How does a small protein hold on to a patch made mostly of loops, where oily rings and methionines lie among positively charged side chains? It has to cover the oily surface while giving nearby charges and backbone groups suitable partners. That is the problem this site on L-dopachrome isomerase from Pusillibacter faecalis poses for a nanobody. All structures and binding outcomes here are computed, not measured.

The target: MPHIQVNATCPIDREQEQQLIAQIGDAISLLPGMKAEYLMIRLEDDCRLFFGGTGSCAFVEIDRFGRIPEEASQALTERLSDILERVLDISRDRMYLKYTENPYWGCHGRNF

The starting nanobody: EVQLVESGGGLVQAGGSLRLSCVASGIDIEDEVMAWYRQPPGNERDWVATIFDDFIHYADSVKGRFTVSRDNAKNTLYLQMNSLEPEDTATYYCWDGDDDIWGQGTLVTVSS

Predicted structure:
């Protein structure tokens, strides 16, 4: 059920796409009860993001049904920052990560 | 193989109480989105309540009267139903939302 959207100013080629999908998929298990098979990943490249300073930047959205434990979110932020820095060469100082807890989530044609 | 088995249904007078159980096998309910649904005679299945981690959400029609809980050691989900009304008459189902697995249901009849 989790959804992660990466919005990056740089282009994302096919090799980088495959690396992001694999590594973000592995990282989602840091959230309790989450598995890569339930994760939907959205990648947006060449985004018109304007952030102070120079160089590429990214805005990451993490959506989950229900609650997100504080310690788990801290661990996931650290891991996702590392992934984007290694794969996309985006400094962690030029990222925002936003977590959204959702009381409603549709799956199998029904709400959870 | 995942299986859910409901029990505890029966005939009860209006204003009474009843506790339903759903015993799960093949999964750990602690890791799953679990829910109760009910199907009144001749009608569609209606959502009753959902539990995931420490997030619990109720349909407006049962809020304040029904309580969902679980015992992870027994791998069992509970529905405590208080102040029962004839409109609560239905077959009650346990649902594993992550795997889309349903129990066989347990019939609750509330007489006036």
């Amino acid at each position: 059920m989790p959804h992660i959207q990466v919005n990056a100013t740089c282009p994302i080629d096919r090799e980088q796409e495959q690396q992001l999908i694999a590594q973000i998929g592995d990282a989602i298990s840091l959230l309790p009860g989450m598995k890569a098979e339930y994760l939907m990943i959205r990648l947006e490249d060449d985004c018109r993001l304007f952030f102070g300073g120079t160089g590429s930047c990214a805005f990451v959205e993490i959506d989950r049904f229900g609650r997100i434990p504080e310690e788990a979110s801290q661990a996931l932020t650290e891991r996702l920052s590392d992934i984007l820095e290694r794969v996309l060469d985006i400094s962690r100082d030029r990222m925002y990560l936003k977590y959204t807890e959702n009381p409603y989530w549709g799956c199998h044609g029904r709400n959870f | 193989e995942v299986q859910l088995v409901e029990s505890g249904g029966g005939l009860v007078q209006a204003g009474g109480s009843l506790r339903l159980s759903c015993v799960a096998s093949g999964i750990d309910i602690e890791d799953e989105v679990m829910a109760w649904y009910r199907q009144p005679p001749g009608n569609e299945r209606d959502w009753v309540a959902t539990i995931f981690d420490d997030f619990i959400h109720y349909a407006d029609s049962v809020k304040g009267r029904f309580t969902v809980s679980r015992d992870n050691a027994k791998n069992t989900l509970y529905l405590q139903m208080n102040s029962l009304e004839p409109e609560d008459t239905a077959t009650y189902y346990c649902w594993d939302g992550d795997d889309d697995i349903w129990g066989q249901g347990t019939l609750v009849t509330v007489s006036s």

Numbering runs sequentially along each chain, without an antibody scheme. At the start, the binder's CDR2 loop lies around target F65, while CDR3 reaches target Y38 and the tail from H108 to F112. Each round applies swaps to the current lead, the best design so far, and is judged against it.

Q: Is the I29V + H57K variant predicted to bind the target more strongly?

A: Yes, it appears to, and it becomes the current lead. Binder H57, in CDR2, packs against target Y104. Lysine instead lies along target F65 and hydrogen bonds to the backbone of P103 and F112, as suits a long, flexible chain with a charged tip. Position 29 in CDR1 has no steady contact either way, so lysine is the likelier cause.

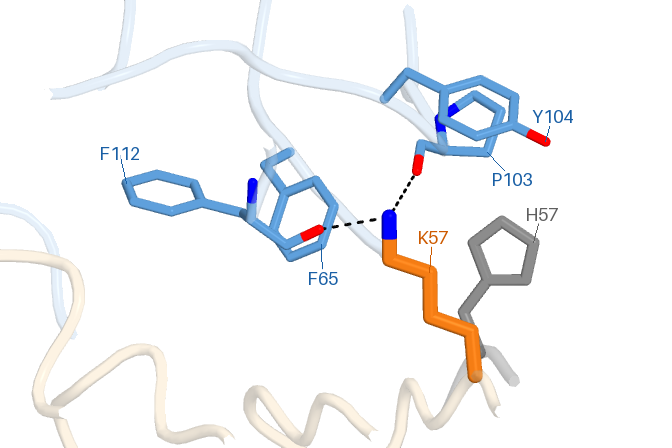
H57K near target F65, P103, Y104 and F112, with the old side chain gray, the new one orange and target residues blue. Here and below, any dashes link polar atoms that lie close in one sampled model; the description keeps to bonds found in a majority of the models.

Q: Does T50S + G97S + D100L do anything to predicted binding?

A: Yes, it weakens it greatly, and no reliable complex emerges. In the lead, T50 of CDR2 rests on target F65 and F112, while in CDR3 the backbone of G97 bonds to target H108 and D100 leans on it. Losing threonine's methyl group may loosen the aromatic packing, but the three effects cannot be separated.

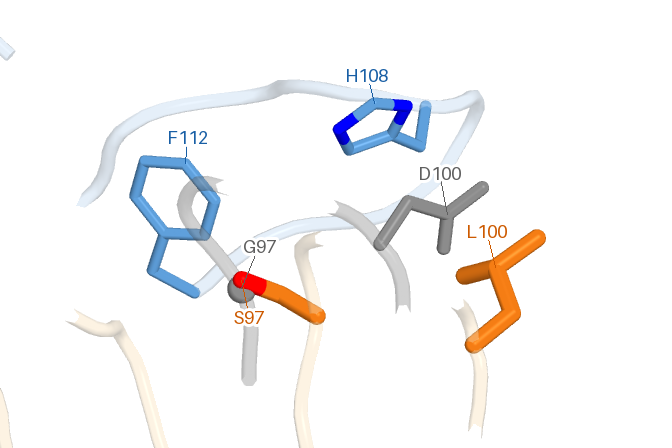
G97S and D100L beside target H108 and F112.

Q: Relative to the current lead, would F52Y + F55L be expected to raise or lower binding?

A: Lower it, most likely. Binder F52 sits among target M1, M34, R64 and F65; tyrosine keeps most of this but trades packing on R64 for a hydrogen bond. Its CDR2 neighbor F55 spans target F65, G66, R67 and P103, and leucine loses the last two. The new bond apparently does not repay the lost coverage.

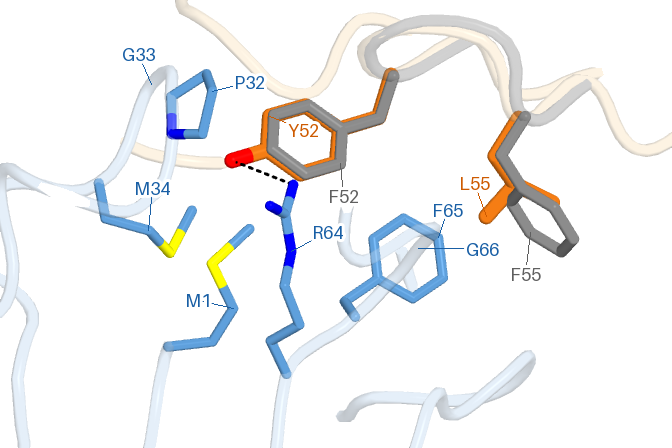
F52Y and F55L among target M1, M34, R64, F65 and G66.

Q: Would D54N + F55L + K57N strengthen the binder's modelled grip?

A: No, it weakens the grip sharply, leaving no trustworthy placement. Binder D54 only grazes target R67, but the other swaps remove the ring at 55 and shorten the side chain at 57. Asparagine probably cannot reach the target backbone at P103 and F112 as lysine does.

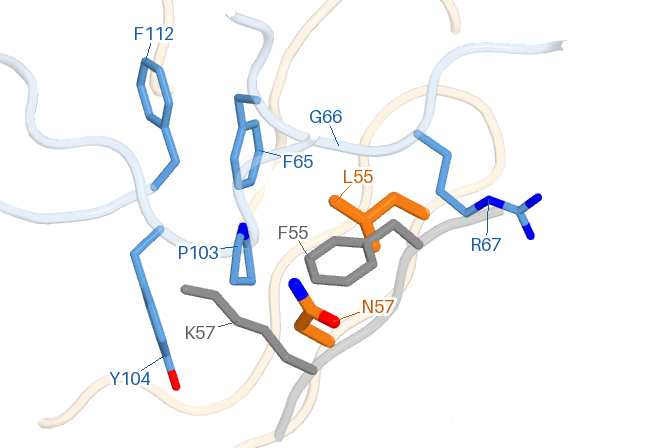
F55L and K57N with target F65, G66, R67, P103, Y104 and F112.

Q: After F52L + G97L, is the binder predicted to attach better than before?

A: No, it attaches far less well. Leucine at 52 keeps only target F65, and binder D53 loses its salt bridge to target R64, among other changes. Leucine at 97 retains the backbone bond to target H108 and adds packing on M1, C107 and F112. Since 97 gains contacts, the missing ring at 52 is the stronger suspect.

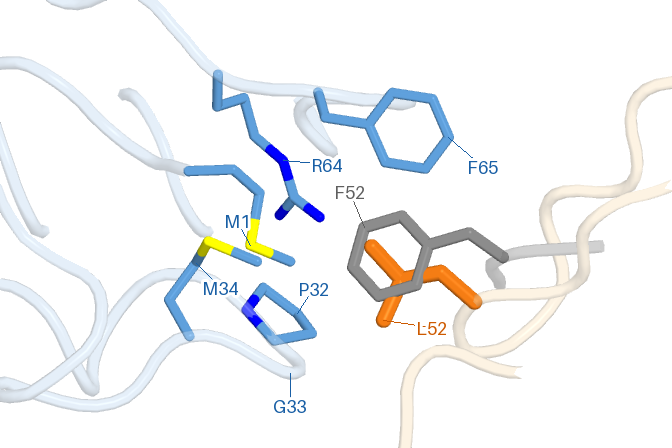
F52L near target M1, M34, R64 and F65.

Q: Is the V33M + F52L variant predicted to bind more strongly?

A: No, it appears to bind much more weakly, with no dependable docking. Binder V33, in CDR1, fits against target F65 and F112, where a longer methionine may be crowded. F52L again removes a broad, flat contact, so the methionine cannot be judged separately.

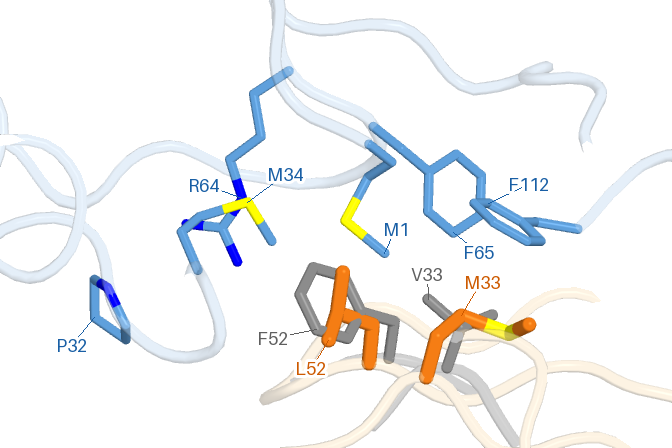
F52L and V33M by target M1, M34, R64, F65 and F112.

Q: Does G97V + D98M do anything to predicted binding?

A: Yes, it strengthens it, and both swaps join the current lead. Valine adds packing on target F112, which glycine has no side chain to reach. Methionine keeps aspartate's contact with target Y38 and extends to M1. Both positions keep their backbone bonds to target H108, so they plausibly add oily contact on an intact anchor.

Elsewhere, binder E32 bonds to target Y38 and framework Y37 engages target R110 and N111, though the D53 salt bridge and a few packing contacts go.

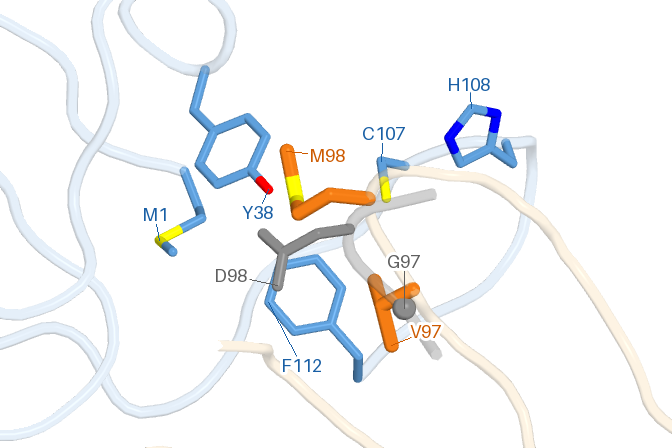
D98M and G97V against target M1, Y38, C107, H108 and F112.

Q: Would T50F + M98E be expected to raise or lower binding?

A: Lower it, most likely by a lot, and the complex cannot be modelled with confidence. Binder T50 already touches target F65 and F112, so a bulky ring may not fit. Glutamate at 98 also puts a charge where methionine packs on target M1 and Y38. Either could be responsible.

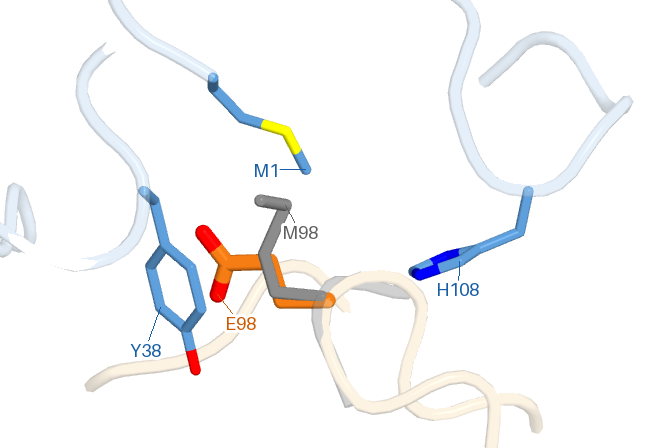
M98E beside target M1, Y38 and H108.

Q: Would D31E + V33L + F52T strengthen the modelled grip?

A: No, it weakens it. Threonine at 52 touches only target F65, giving up M1, G33, M34 and R64, and binder F55 slips off target P103. Leucine at 33 keeps valine's contacts and adds target M1, while position 31 merely brushes the target either way. The shrunken side chain at 52 seems the best explanation.

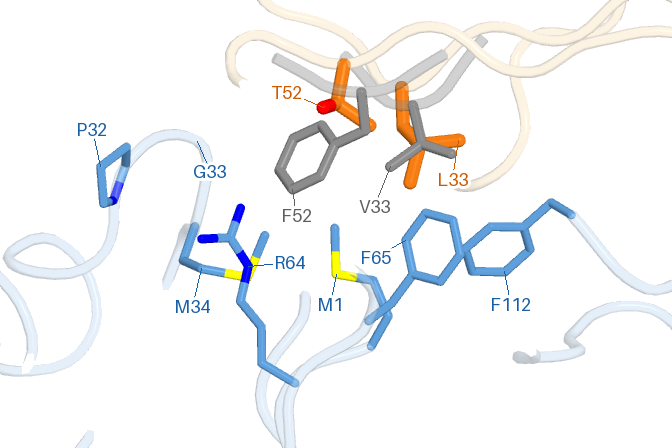
F52T and V33L among target M1, G33, M34, R64, F65 and F112.

Q: After M34L + F55L + V97G, is the binder predicted to attach better?

A: No, it attaches less well. Leucine at 55 holds only target F65, and glycine at 97 barely reaches target H108 and F112. Binder E32 loses its bonds to target K35 and Y38, although the D53 salt bridge returns. Binder position 34, in CDR1, has no steady contact, which points toward the thinner packing at 55 and 97.

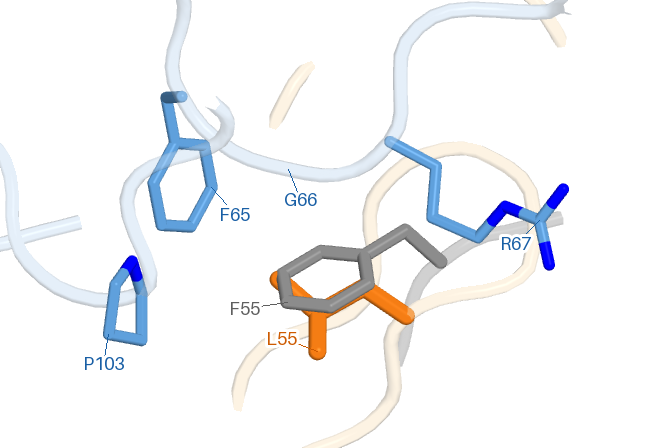
F55L with target F65, G66, R67 and P103.

Q: Is the F55I + D100Q variant predicted to bind more strongly?

A: No, it appears to bind far more weakly. Isoleucine touches only target G66, leaving F65, R67 and P103; a branched chain is probably a poor stand-in for a flat ring here. Glutamine gains a hydrogen bond to target H108, while binder Y37 loses its bond to target N111.

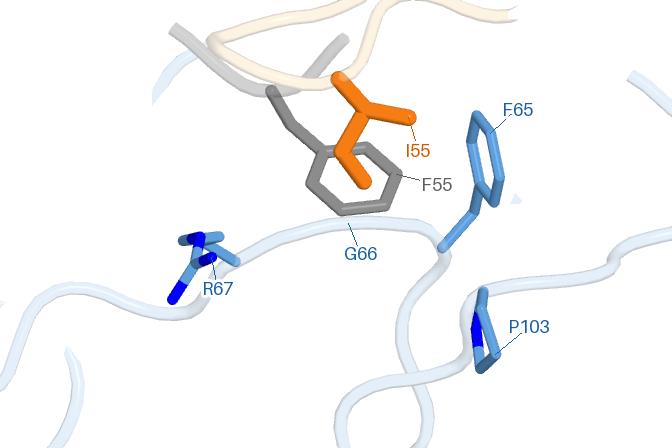
F55I near target F65, G66, R67 and P103.

Q: Does F55K + V97R do anything to predicted binding?

A: Yes, it weakens it severely, and no convincing arrangement is found. Both swaps replace oily contacts with positive charges, at 55 beside target R67 and at 97 near the tail bearing R110. Repulsion and lost packing are both plausible causes.

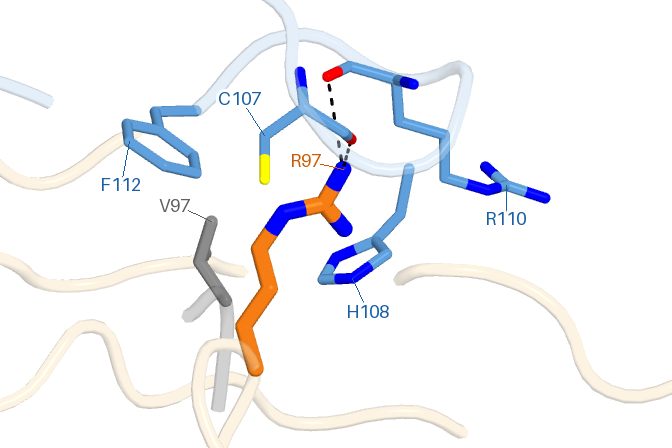
V97R beside target C107, H108, R110 and F112.

Q: Would F55L + V97G be expected to raise or lower binding?

A: Lower it, most likely. Leucine again misses target R67 and P103. Glycine keeps the backbone bond to target H108 but not the packing on F112, and binder Y37 loses target R110 and N111. This pair falls short with or without M34L, so that swap is not needed to explain the earlier drop.

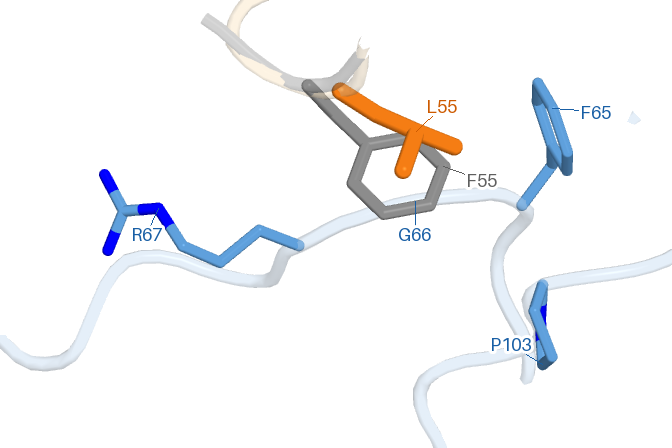
F55L against target F65, G66, R67 and P103.

Q: Would F52I + M98S + D100L strengthen the modelled grip?

A: No, it weakens the grip drastically, leaving the binder's position uncertain. Binder F52 and M98 both lean on target M1, and shrinking them together probably strips that area of cover. D100L also changes the residue resting on target H108, so the blame cannot be divided.

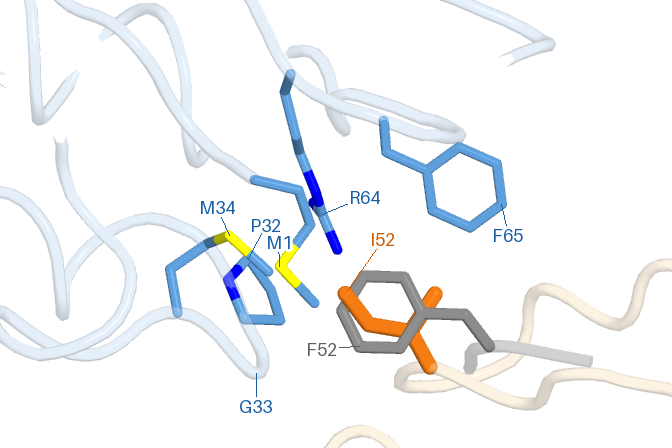
F52I among target M1, G33, M34, R64 and F65.

Q: After V33L + D100V, is the binder predicted to attach better?

A: No, it attaches much less well. The swapped positions do not explain this: leucine keeps target F65 and F112 and adds M1, and valine still rests on H108. However, binder E32, F52 and K57 lose contacts with target Y38, R64 and F65 respectively, hinting at a shifted fit.

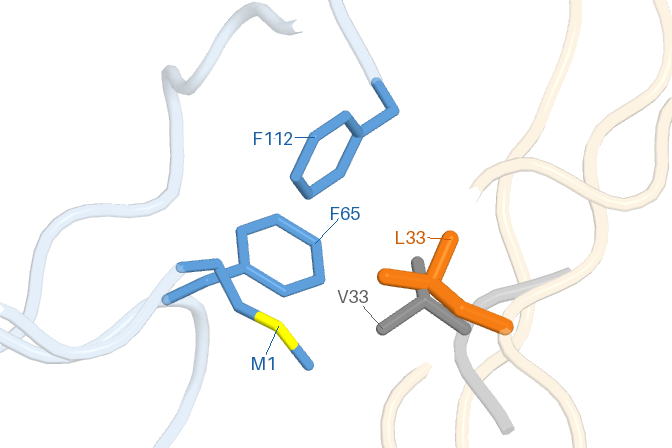
V33L by target M1, F65 and F112.

Q: Is the E32P + M34L + D99E variant predicted to bind more strongly?

A: Yes, it appears to, and it becomes the current lead. Binder D99, in CDR3, sits near the like charge of target E37. The longer glutamate instead forms a salt bridge with target K35 and both bonds to and packs on Y38. It takes over these partners from binder E32, whose proline replacement, like leucine at 34, has no steady contact. Binder M98 loses its backbone bond to target H108. The better-placed charge is a plausible cause, though the other swaps may help by shaping CDR1.

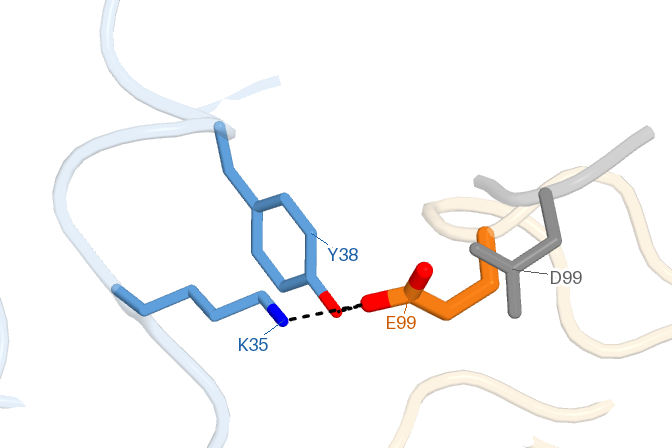
D99E with target K35 and Y38.

Q: Which design is best overall?

A: This last lead, carrying I29V + E32P + M34L + H57K + G97V + D98M + D99E. It is predicted to bind far better than the start, with moderate confidence in its interface.

Its sequence: EVQLVESGGGLVQAGGSLRLSCVASGIDVEDPVLAWYRQPPGNERDWVATIFDDFIKYADSVKGRFTVSRDNAKNTLYLQMNSLEPEDTATYYCWDVMEDIWGQGTLVTVSS

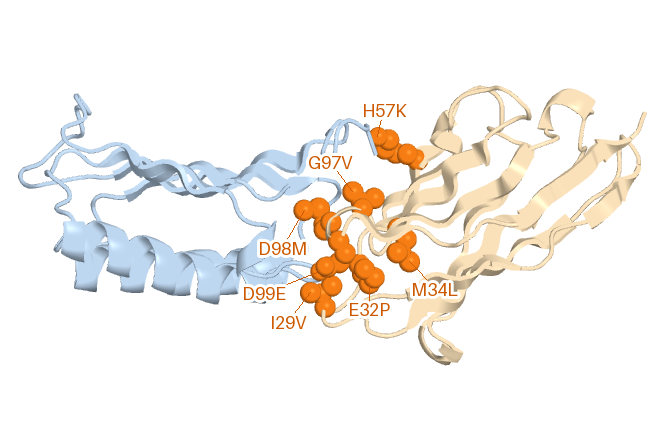
The final complex, target pale blue and binder pale orange, with side chains that differ from the start as orange spheres.

Q: What does this target want from a binder?

A: The predictions favor a close-fitting cover over target F65 and F112: phenylalanines at binder 52 and 55, compact V33 and T50, and a lysine at 57 long enough to reach the target backbone. In CDR3 they favor valine at 97 against target F112, with its backbone bonded to H108, methionine at 98 against target M1 and Y38, and glutamate at 99 reaching K35 and Y38. Binder Y37, W95 and W102 pack around target R110, though they are never varied.

The predictions disfavor giving up either phenylalanine, enlarging 33, replacing T50 or D100, and putting charges on the oily contacts at 55, 97 and 98. Because swaps always come in groups, each preference is an inference, best supported at 52 and 55, where several different replacements all accompany weaker predicted binding.